The starting design is a nanobody modelled against an ACT-like domain-containing protein from Gammaproteobacteria.

Target sequence: MDDERLYRFEFPERPGALLAFLTAIGNNWNISLFHYRNHGSDYGRLLAGVQIPDVELESFRQHVDDLGYPHTDESDNPVYKMFLA

Starting design: QVQLAESGGGLVQAGGSLRLSCAASGRTSDIFGMGWFRQAPGKERDFVAGIKWSNGKTYYADSVKGRFTITRDNYKNTLYLQMDSLKPEDTAVYYCKGAVPDEDTGRPAAVWGQGTLVTVSS

Predicted structure:
Amino acid sequence: MDDERLYRFEFPERPGALLAFLTAIGNNWNISLFHYRNHGSDYGRLLAGVQIPDVELESFRQHVDDLGYPHTDESDNPVYKMFLA
Amino acid sequence: QVQLAESGGGLVQAGGSLRLSCAASGRTSDIFGMGWFRQAPGKERDFVAGIKWSNGKTYYADSVKGRFTITRDNYKNTLYLQMDSLKPEDTAVYYCKGAVPDEDTGRPAAVWGQGTLVTVSS
């Protein structure tokens, strides 16, 4: 069963922002995709694939909410989802 | 920043085989999935087969299951489509598609090759 979900994050360009993500999320769930790029003077953007069993999804959402960075669930993006069909 | 180039198309008799290649270049580390689509004359572009980069899982349209095999070579950044037991109905332009993060927004975006023609004669 493929339990990967795709999330996009925006991090301020400050020391520790990406480390905070890895600590909050990467210690609890396997990160199967990781593409980080600077896309402006103030922010970096991360596209992350995270393997999240259904029973852990509520916990994952709470961890993401507690982290507090802007994020979007891209799992239903047609470009990504087409490779799941 | 990712470019795709297809090759391997041609004319083949029904029942024959062909192997298509799609070479990826540029920022290939951004690719998180690749696949093959085809467009027959007068028809829409249809999914054929795909592979997800993160786990290597493969996906096939029902019309090609058991006849086509998608594979990849990570060292060469190349996607392959082995097409066996070809039928006249498989005649189409075959396109390679890559899934990458958009340069400006970071959202999943598609990159397409130019296509390679496959003609299957009866």

Residues are numbered sequentially along each chain, not by an antibody scheme. All structures and binding effects here are predicted by computation, not measured in a laboratory.

The binder's CDR1 lies against the target's strands, with Phe32 on target Leu33, Leu47 and the helical Tyr80. CDR2 meets both ends of the target chain, and its Lys52 pairs with target Asp2 and Glu4. CDR3 stretches from target His35 to Val79, while framework Phe37 touches target Met82. Each trial makes one binder substitution and is compared with the working design, the best so far.

## Trial 1: I51F

Q: What does I51F do in CDR2?

A: The calculation is indifferent, so Ile51 stays. Both side chains only graze target Phe83, and the ring adds no packing. Binder Pro108 loses contact with target Leu47 at no evident cost.

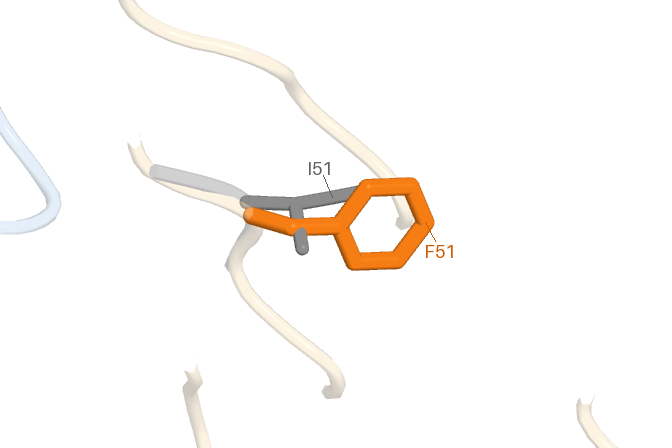
I51F, with no target residue near enough to draw; close-ups show the old side chain gray, the new one orange and target residues blue. Dashes in these pictures mark polar contacts in a single prediction; the text follows the consensus of the predictions, so the two can differ.

## Trial 2: E103S

Q: How does E103S fare in CDR3?

A: It is strongly disfavored by the calculation and dropped. Glu103 only brushes target His39, yet serine leaves no reliable binding pose. That contact cannot explain the loss, though the negative charge may suit the target's arginine-bearing strands.

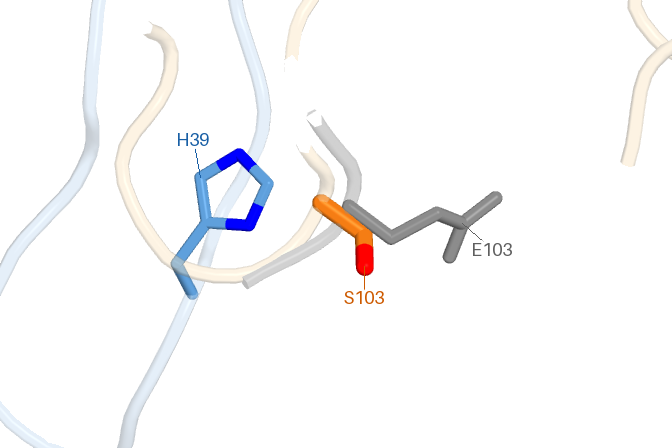
E103S overlaid on the earlier pose, beside target His39.

## Trial 3: P108N

Q: What follows from P108N in CDR3?

A: The calculation strongly disfavors it, and Pro108 remains. Proline rests on target Leu47, Glu74, Asn77 and Val79, whereas the asparagine variant cannot be placed with confidence. The ring probably supplies both a compact nonpolar surface and a fixed bend in the loop.

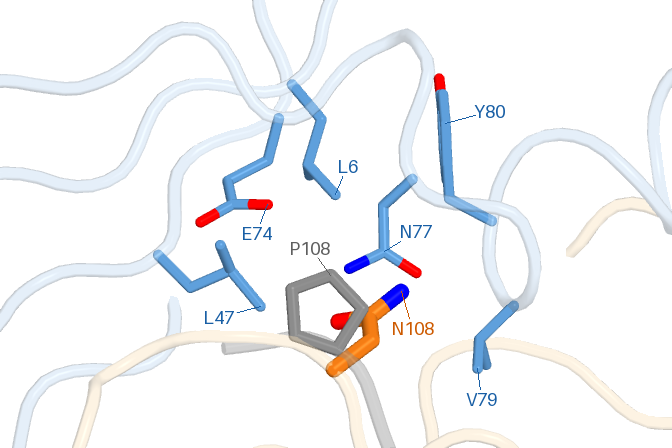
P108N overlaid on the earlier pose, near target Leu47, Glu74, Asn77 and Val79.

## Trial 4: M34L

Q: Does M34L in CDR1 matter?

A: It is neutral in the calculation and is not kept. Methionine and leucine are similarly sized hydrophobic residues, and each makes only glancing contact with target Phe83.

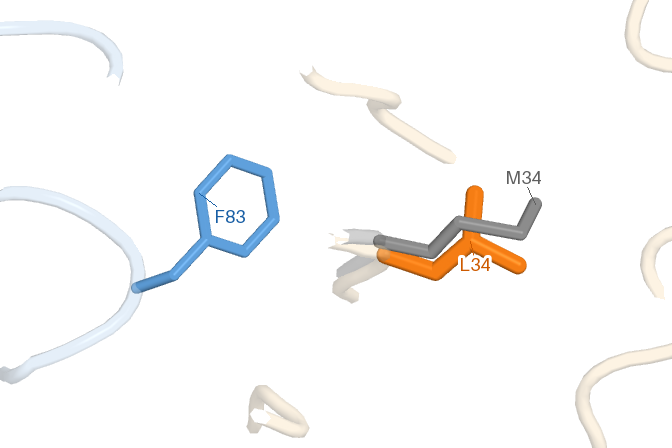
M34L beside target Phe83.

## Trial 5: Y59D

Q: What happens with Y59D in CDR2?

A: The calculation has no preference, so Tyr59 stays. Tyrosine covers target Phe83, Leu84 and Ala85, while aspartate scarcely reaches Leu84. This packing against the target's tail appears dispensable.

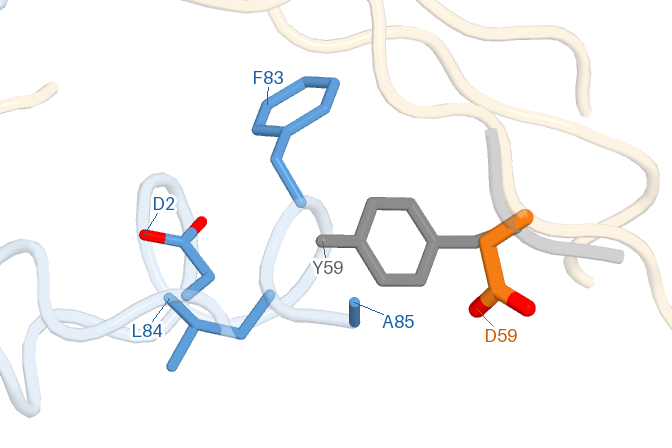
Y59D with target Asp2, Phe83, Leu84 and Ala85.

## Trial 6: G106P

Q: How is G106P in CDR3 received?

A: It is heavily disfavored by the calculation and discarded. Gly106 lightly touches target Arg8, Arg45 and Leu47, and with proline no dependable pose emerges. Proline restricts the backbone and removes its amide hydrogen, which may prevent the loop from taking the shape it needs.

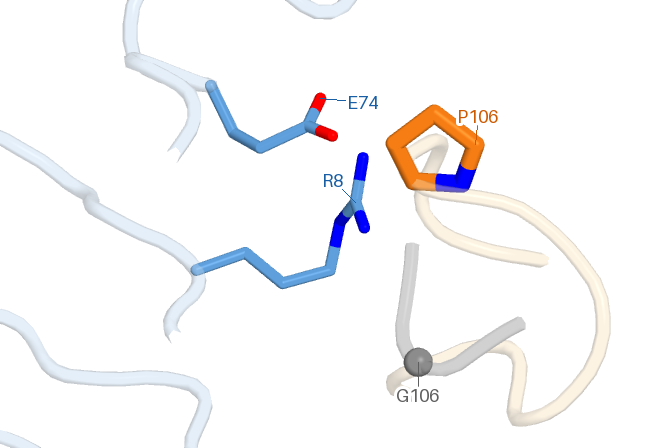
G106P overlaid on the earlier pose, near target Arg8 and Glu74.

## Trial 7: S29I

Q: What is the effect of S29I in CDR1?

A: The result is about level, and Ser29 remains. Its backbone hydrogen bond to target His35 disappears, and isoleucine finds no lasting partner. Binder Phe47 gains packing on target Ala85, so either the changes offset each other or neither matters much.

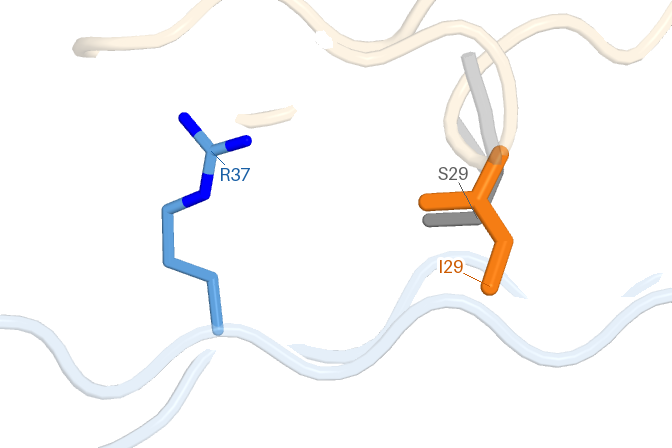
S29I near target Arg37.

## Trial 8: T105D

Q: What does T105D bring to CDR3?

A: It is neither favored nor disfavored, so Thr105 stays. Threonine skims target Arg8 and Arg45, and aspartate makes a backbone hydrogen bond to Arg8. An acid might seem suited to these arginines, but no salt bridge forms.

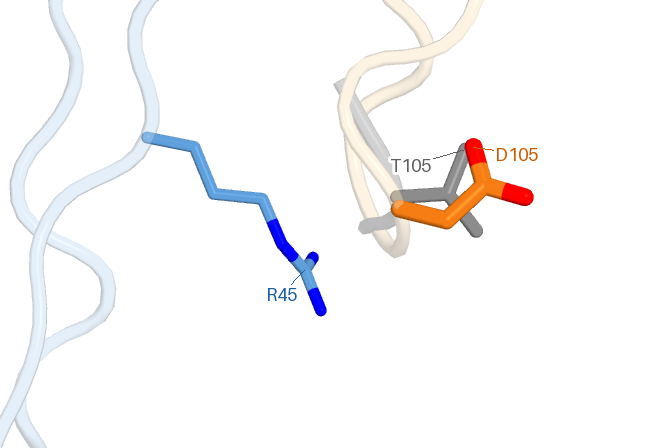
T105D beside target Arg45.

## Trial 9: G35S

Q: How does the binder respond to G35S in CDR1?

A: The calculation disfavors it by a wide margin, and Gly35 is retained. Glycine just touches target Phe83, and serine yields no trustworthy pose. Even a small side chain may take up room that the target's ring needs, or disturb the binder's own packing.

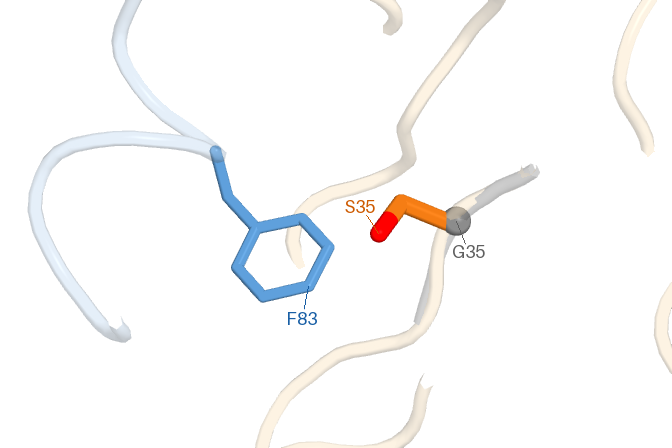
G35S overlaid on the earlier pose, beside target Phe83.

## Trial 10: G50A

Q: What comes of G50A in CDR2?

A: The calculation rates it about the same, so Gly50 stays. Alanine turns a faint contact with target Phe83 into packing, and binder Pro108 gains target Tyr80. The methyl group fits, but brings no clear predicted benefit.

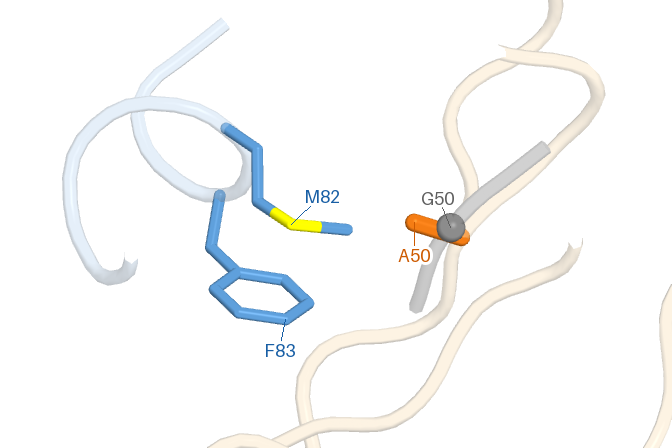
G50A with target Met82 and Phe83.

## Trial 11: P108R

Q: How does P108R compare in CDR3?

A: It is strongly disfavored by the calculation and set aside. Proline's seat on target Leu47, Glu74, Asn77 and Val79 gives way to an uncertain pose. Arginine and asparagine differ in length and charge, so their shared result suggests that the proline ring itself matters.

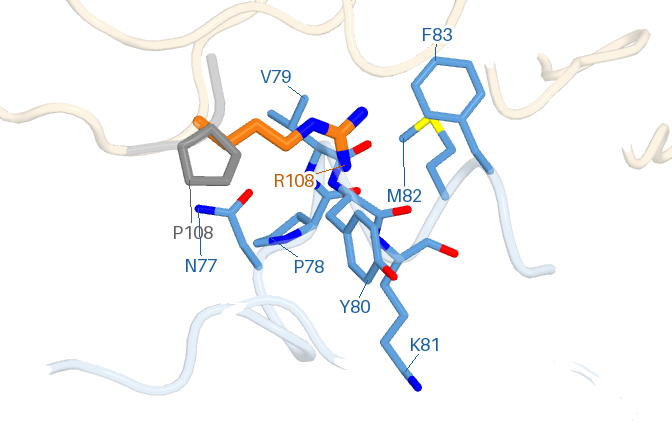
P108R overlaid on the earlier pose, along target Asn77 to Phe83.

## Trial 12: F32P

Q: What does F32P do in CDR1?

A: The calculation sharply disfavors it, and Phe32 stays. The aromatic ring lies on a hydrophobic patch formed by target Leu33, Leu47 and Tyr80, and the proline variant has no convincing pose. Lost packing, a distorted loop or both could be responsible.

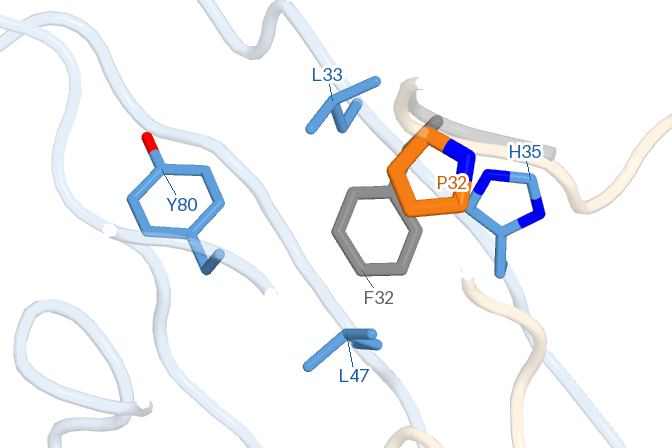
F32P overlaid on the earlier pose, with target Leu33, His35, Leu47 and Tyr80.

## Trial 13: G106F

Q: How does G106F fare in CDR3?

A: It is favored by the calculation and joins the working design. Where glycine hardly met target Arg8, Arg45 and Leu47, phenylalanine packs against target His35, Tyr36, Arg37, Arg45, Leu46 and Leu47. The ring probably fills empty space over these strands, where it can lie against both leucine and the long arms of arginine. Unlike proline, it adds bulk without locking the backbone.

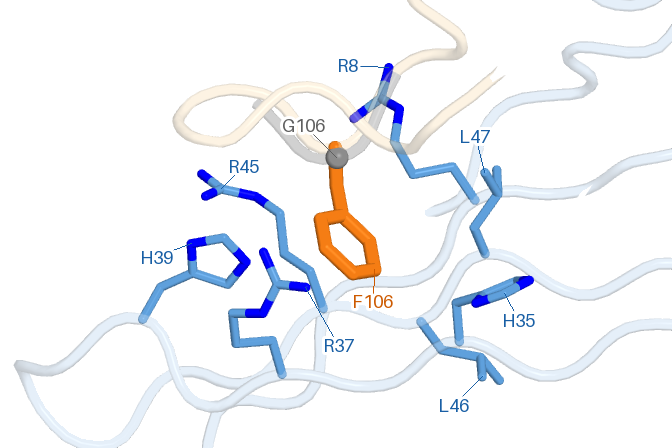
G106F among target His35, Arg37, Arg45, Leu46 and Leu47.

## Trial 14: R107K

Q: What happens with R107K in CDR3?

A: The calculation finds little difference, so Arg107 stays. Arginine packs on target Arg8, despite their like charges, and on target Glu74, with which it forms a salt bridge. Lysine keeps only the Arg8 contact, so the bridge seems unnecessary.

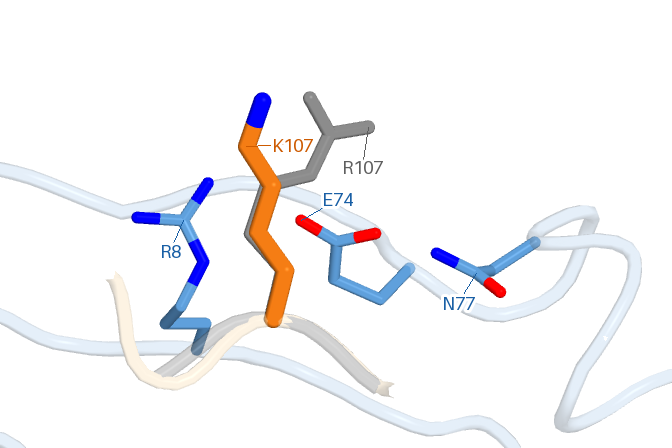
R107K with target Arg8, Glu74 and Asn77.

## Trial 15: M34L

Q: What does M34L do with binder Phe106 in place?

A: It is again neutral, and Met34 remains. Either residue merely grazes target Phe83. Binder Lys52 adds packing on target Glu4, without a clear effect on predicted binding.

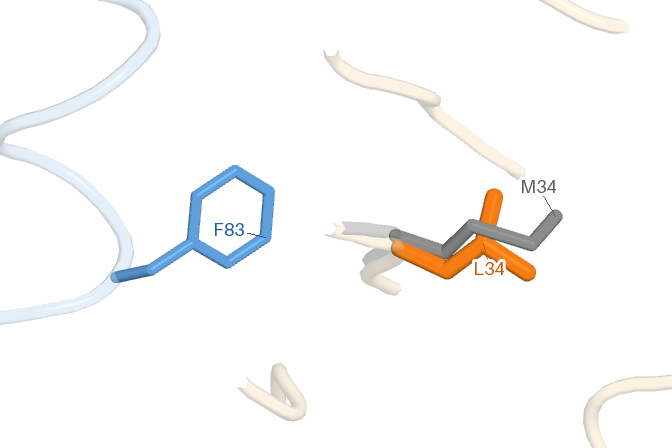
M34L next to target Phe83.

## Trial 16: R107N

Q: What follows from R107N in CDR3?

A: The calculation disfavors it, and Arg107 is kept. Asparagine hydrogen-bonds to target Arg8, but gives up the packing there and all contact with target Glu74. Since lysine also lacks the salt bridge and is tolerated, the cost more likely comes from losing a long, positively charged side chain.

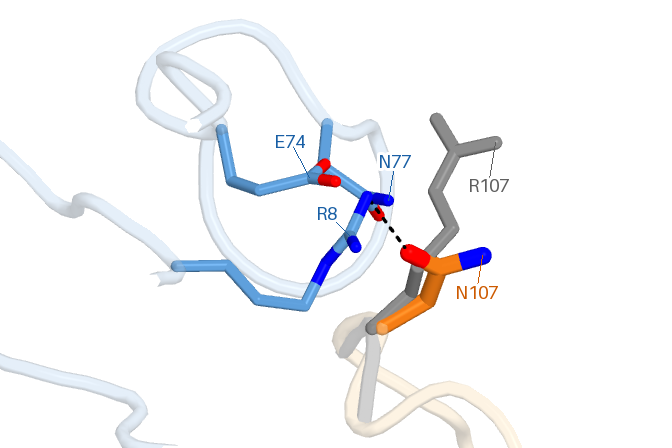
R107N with target Arg8, Glu74 and Asn77.

## Trial 17: S54V

Q: How is S54V in CDR2 received?

A: It is disfavored by the calculation, so Ser54 stays. Serine hydrogen-bonds to target Glu4 and nestles against target Ser32 and Leu33. Valine retains only Ser32, although binder Pro108 gains target Tyr80. A small hydroxyl group probably suits this acidic edge better than a branched hydrocarbon.

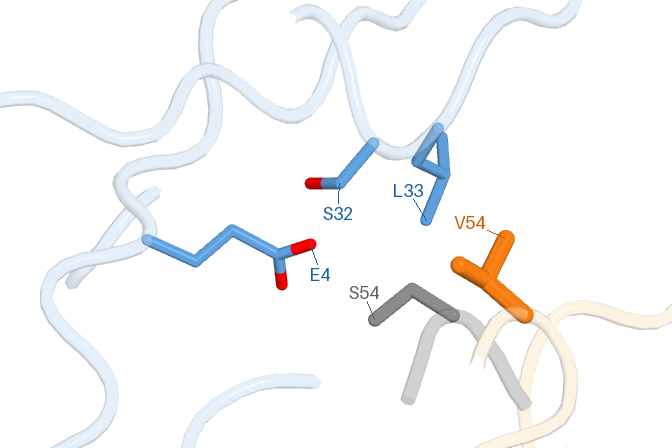
S54V with target Glu4, Ser32 and Leu33.

## Trial 18: K97A

Q: What is the effect of K97A at the base of CDR3?

A: The calculation favors it, and it enters the working design. Lysine packs on target Met82, whereas alanine packs on target Phe83. Binder Ala110 now reaches target Val79, and binder Trp112 takes up Met82. Binder Lys52 and Tyr59 release target Tyr80 and Phe83, respectively. Removing a long, charged side chain plausibly lets this hydrophobic stretch of the target settle closer.

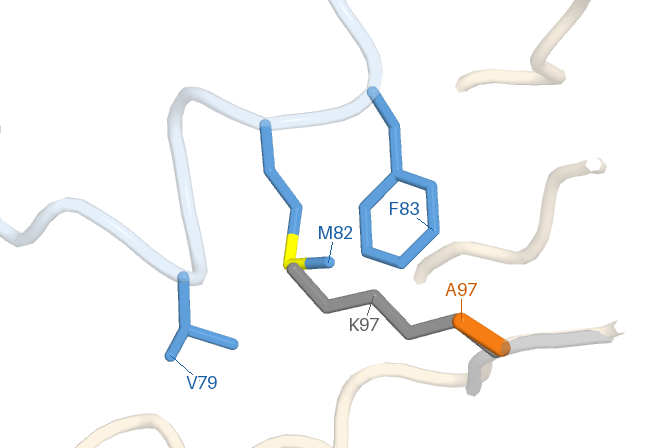
K97A with target Val79, Met82 and Phe83.

## Trial 19: R107K

Q: What does R107K do with binder Ala97 in place?

A: The outcome is essentially unchanged, and Arg107 remains. As before, lysine packs on target Arg8 and loses target Glu74, supporting the view that this salt bridge is optional.

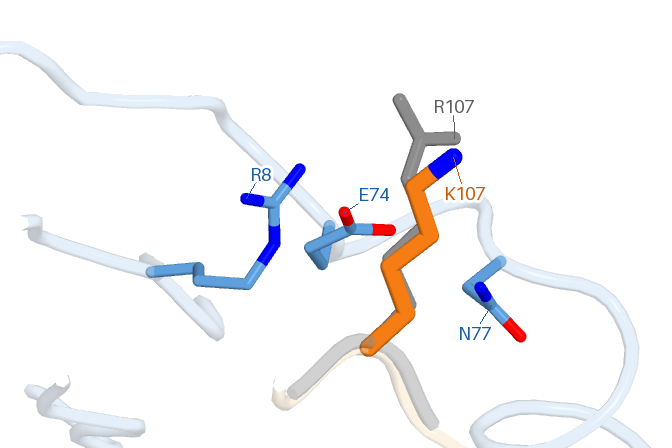
R107K near target Arg8, Glu74 and Asn77.

## The resulting design

The best design carries G106F and K97A. The calculation strongly favors it over the start, and its predicted interface is moderately confident.

Final sequence: QVQLAESGGGLVQAGGSLRLSCAASGRTSDIFGMGWFRQAPGKERDFVAGIKWSNGKTYYADSVKGRFTITRDNYKNTLYLQMDSLKPEDTAVYYCAGAVPDEDTFRPAAVWGQGTLVTVSS

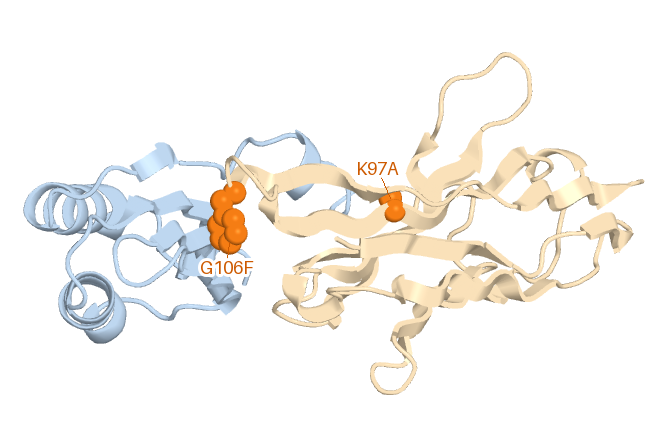
The final complex, with the target pale blue, the binder pale orange and the substituted side chains as orange spheres.

## What this target wants

The predictions favor nonpolar packing on the target's strands. Binder Phe106 covers the area around target His35, Arg37, Arg45 and Leu47, and binder Phe32 rests on target Leu33, His35 and Leu47. Avoid proline at either position, but keep it at binder position 108, against target Leu47 and Val79.

Near target Met82 and Phe83, the predictions favor leaving room: alanine rather than lysine at binder position 97, and glycine rather than serine at 35.

Among polar binder residues, they favor a small hydrogen-bonding serine at 54, facing target Glu4, and a long arginine or lysine at 107, beside target Arg8. Avoid valine at the former and asparagine at the latter. Keep binder Glu103, which forms a salt bridge with target Arg37 in the final model. The binder's Asp30 and Lys52 also pair with target charges, but their importance is untested.

Binder positions 29, 34, 50, 51, 59 and 105 tolerate the substitutions tried, and an added contact there does not by itself improve predicted binding.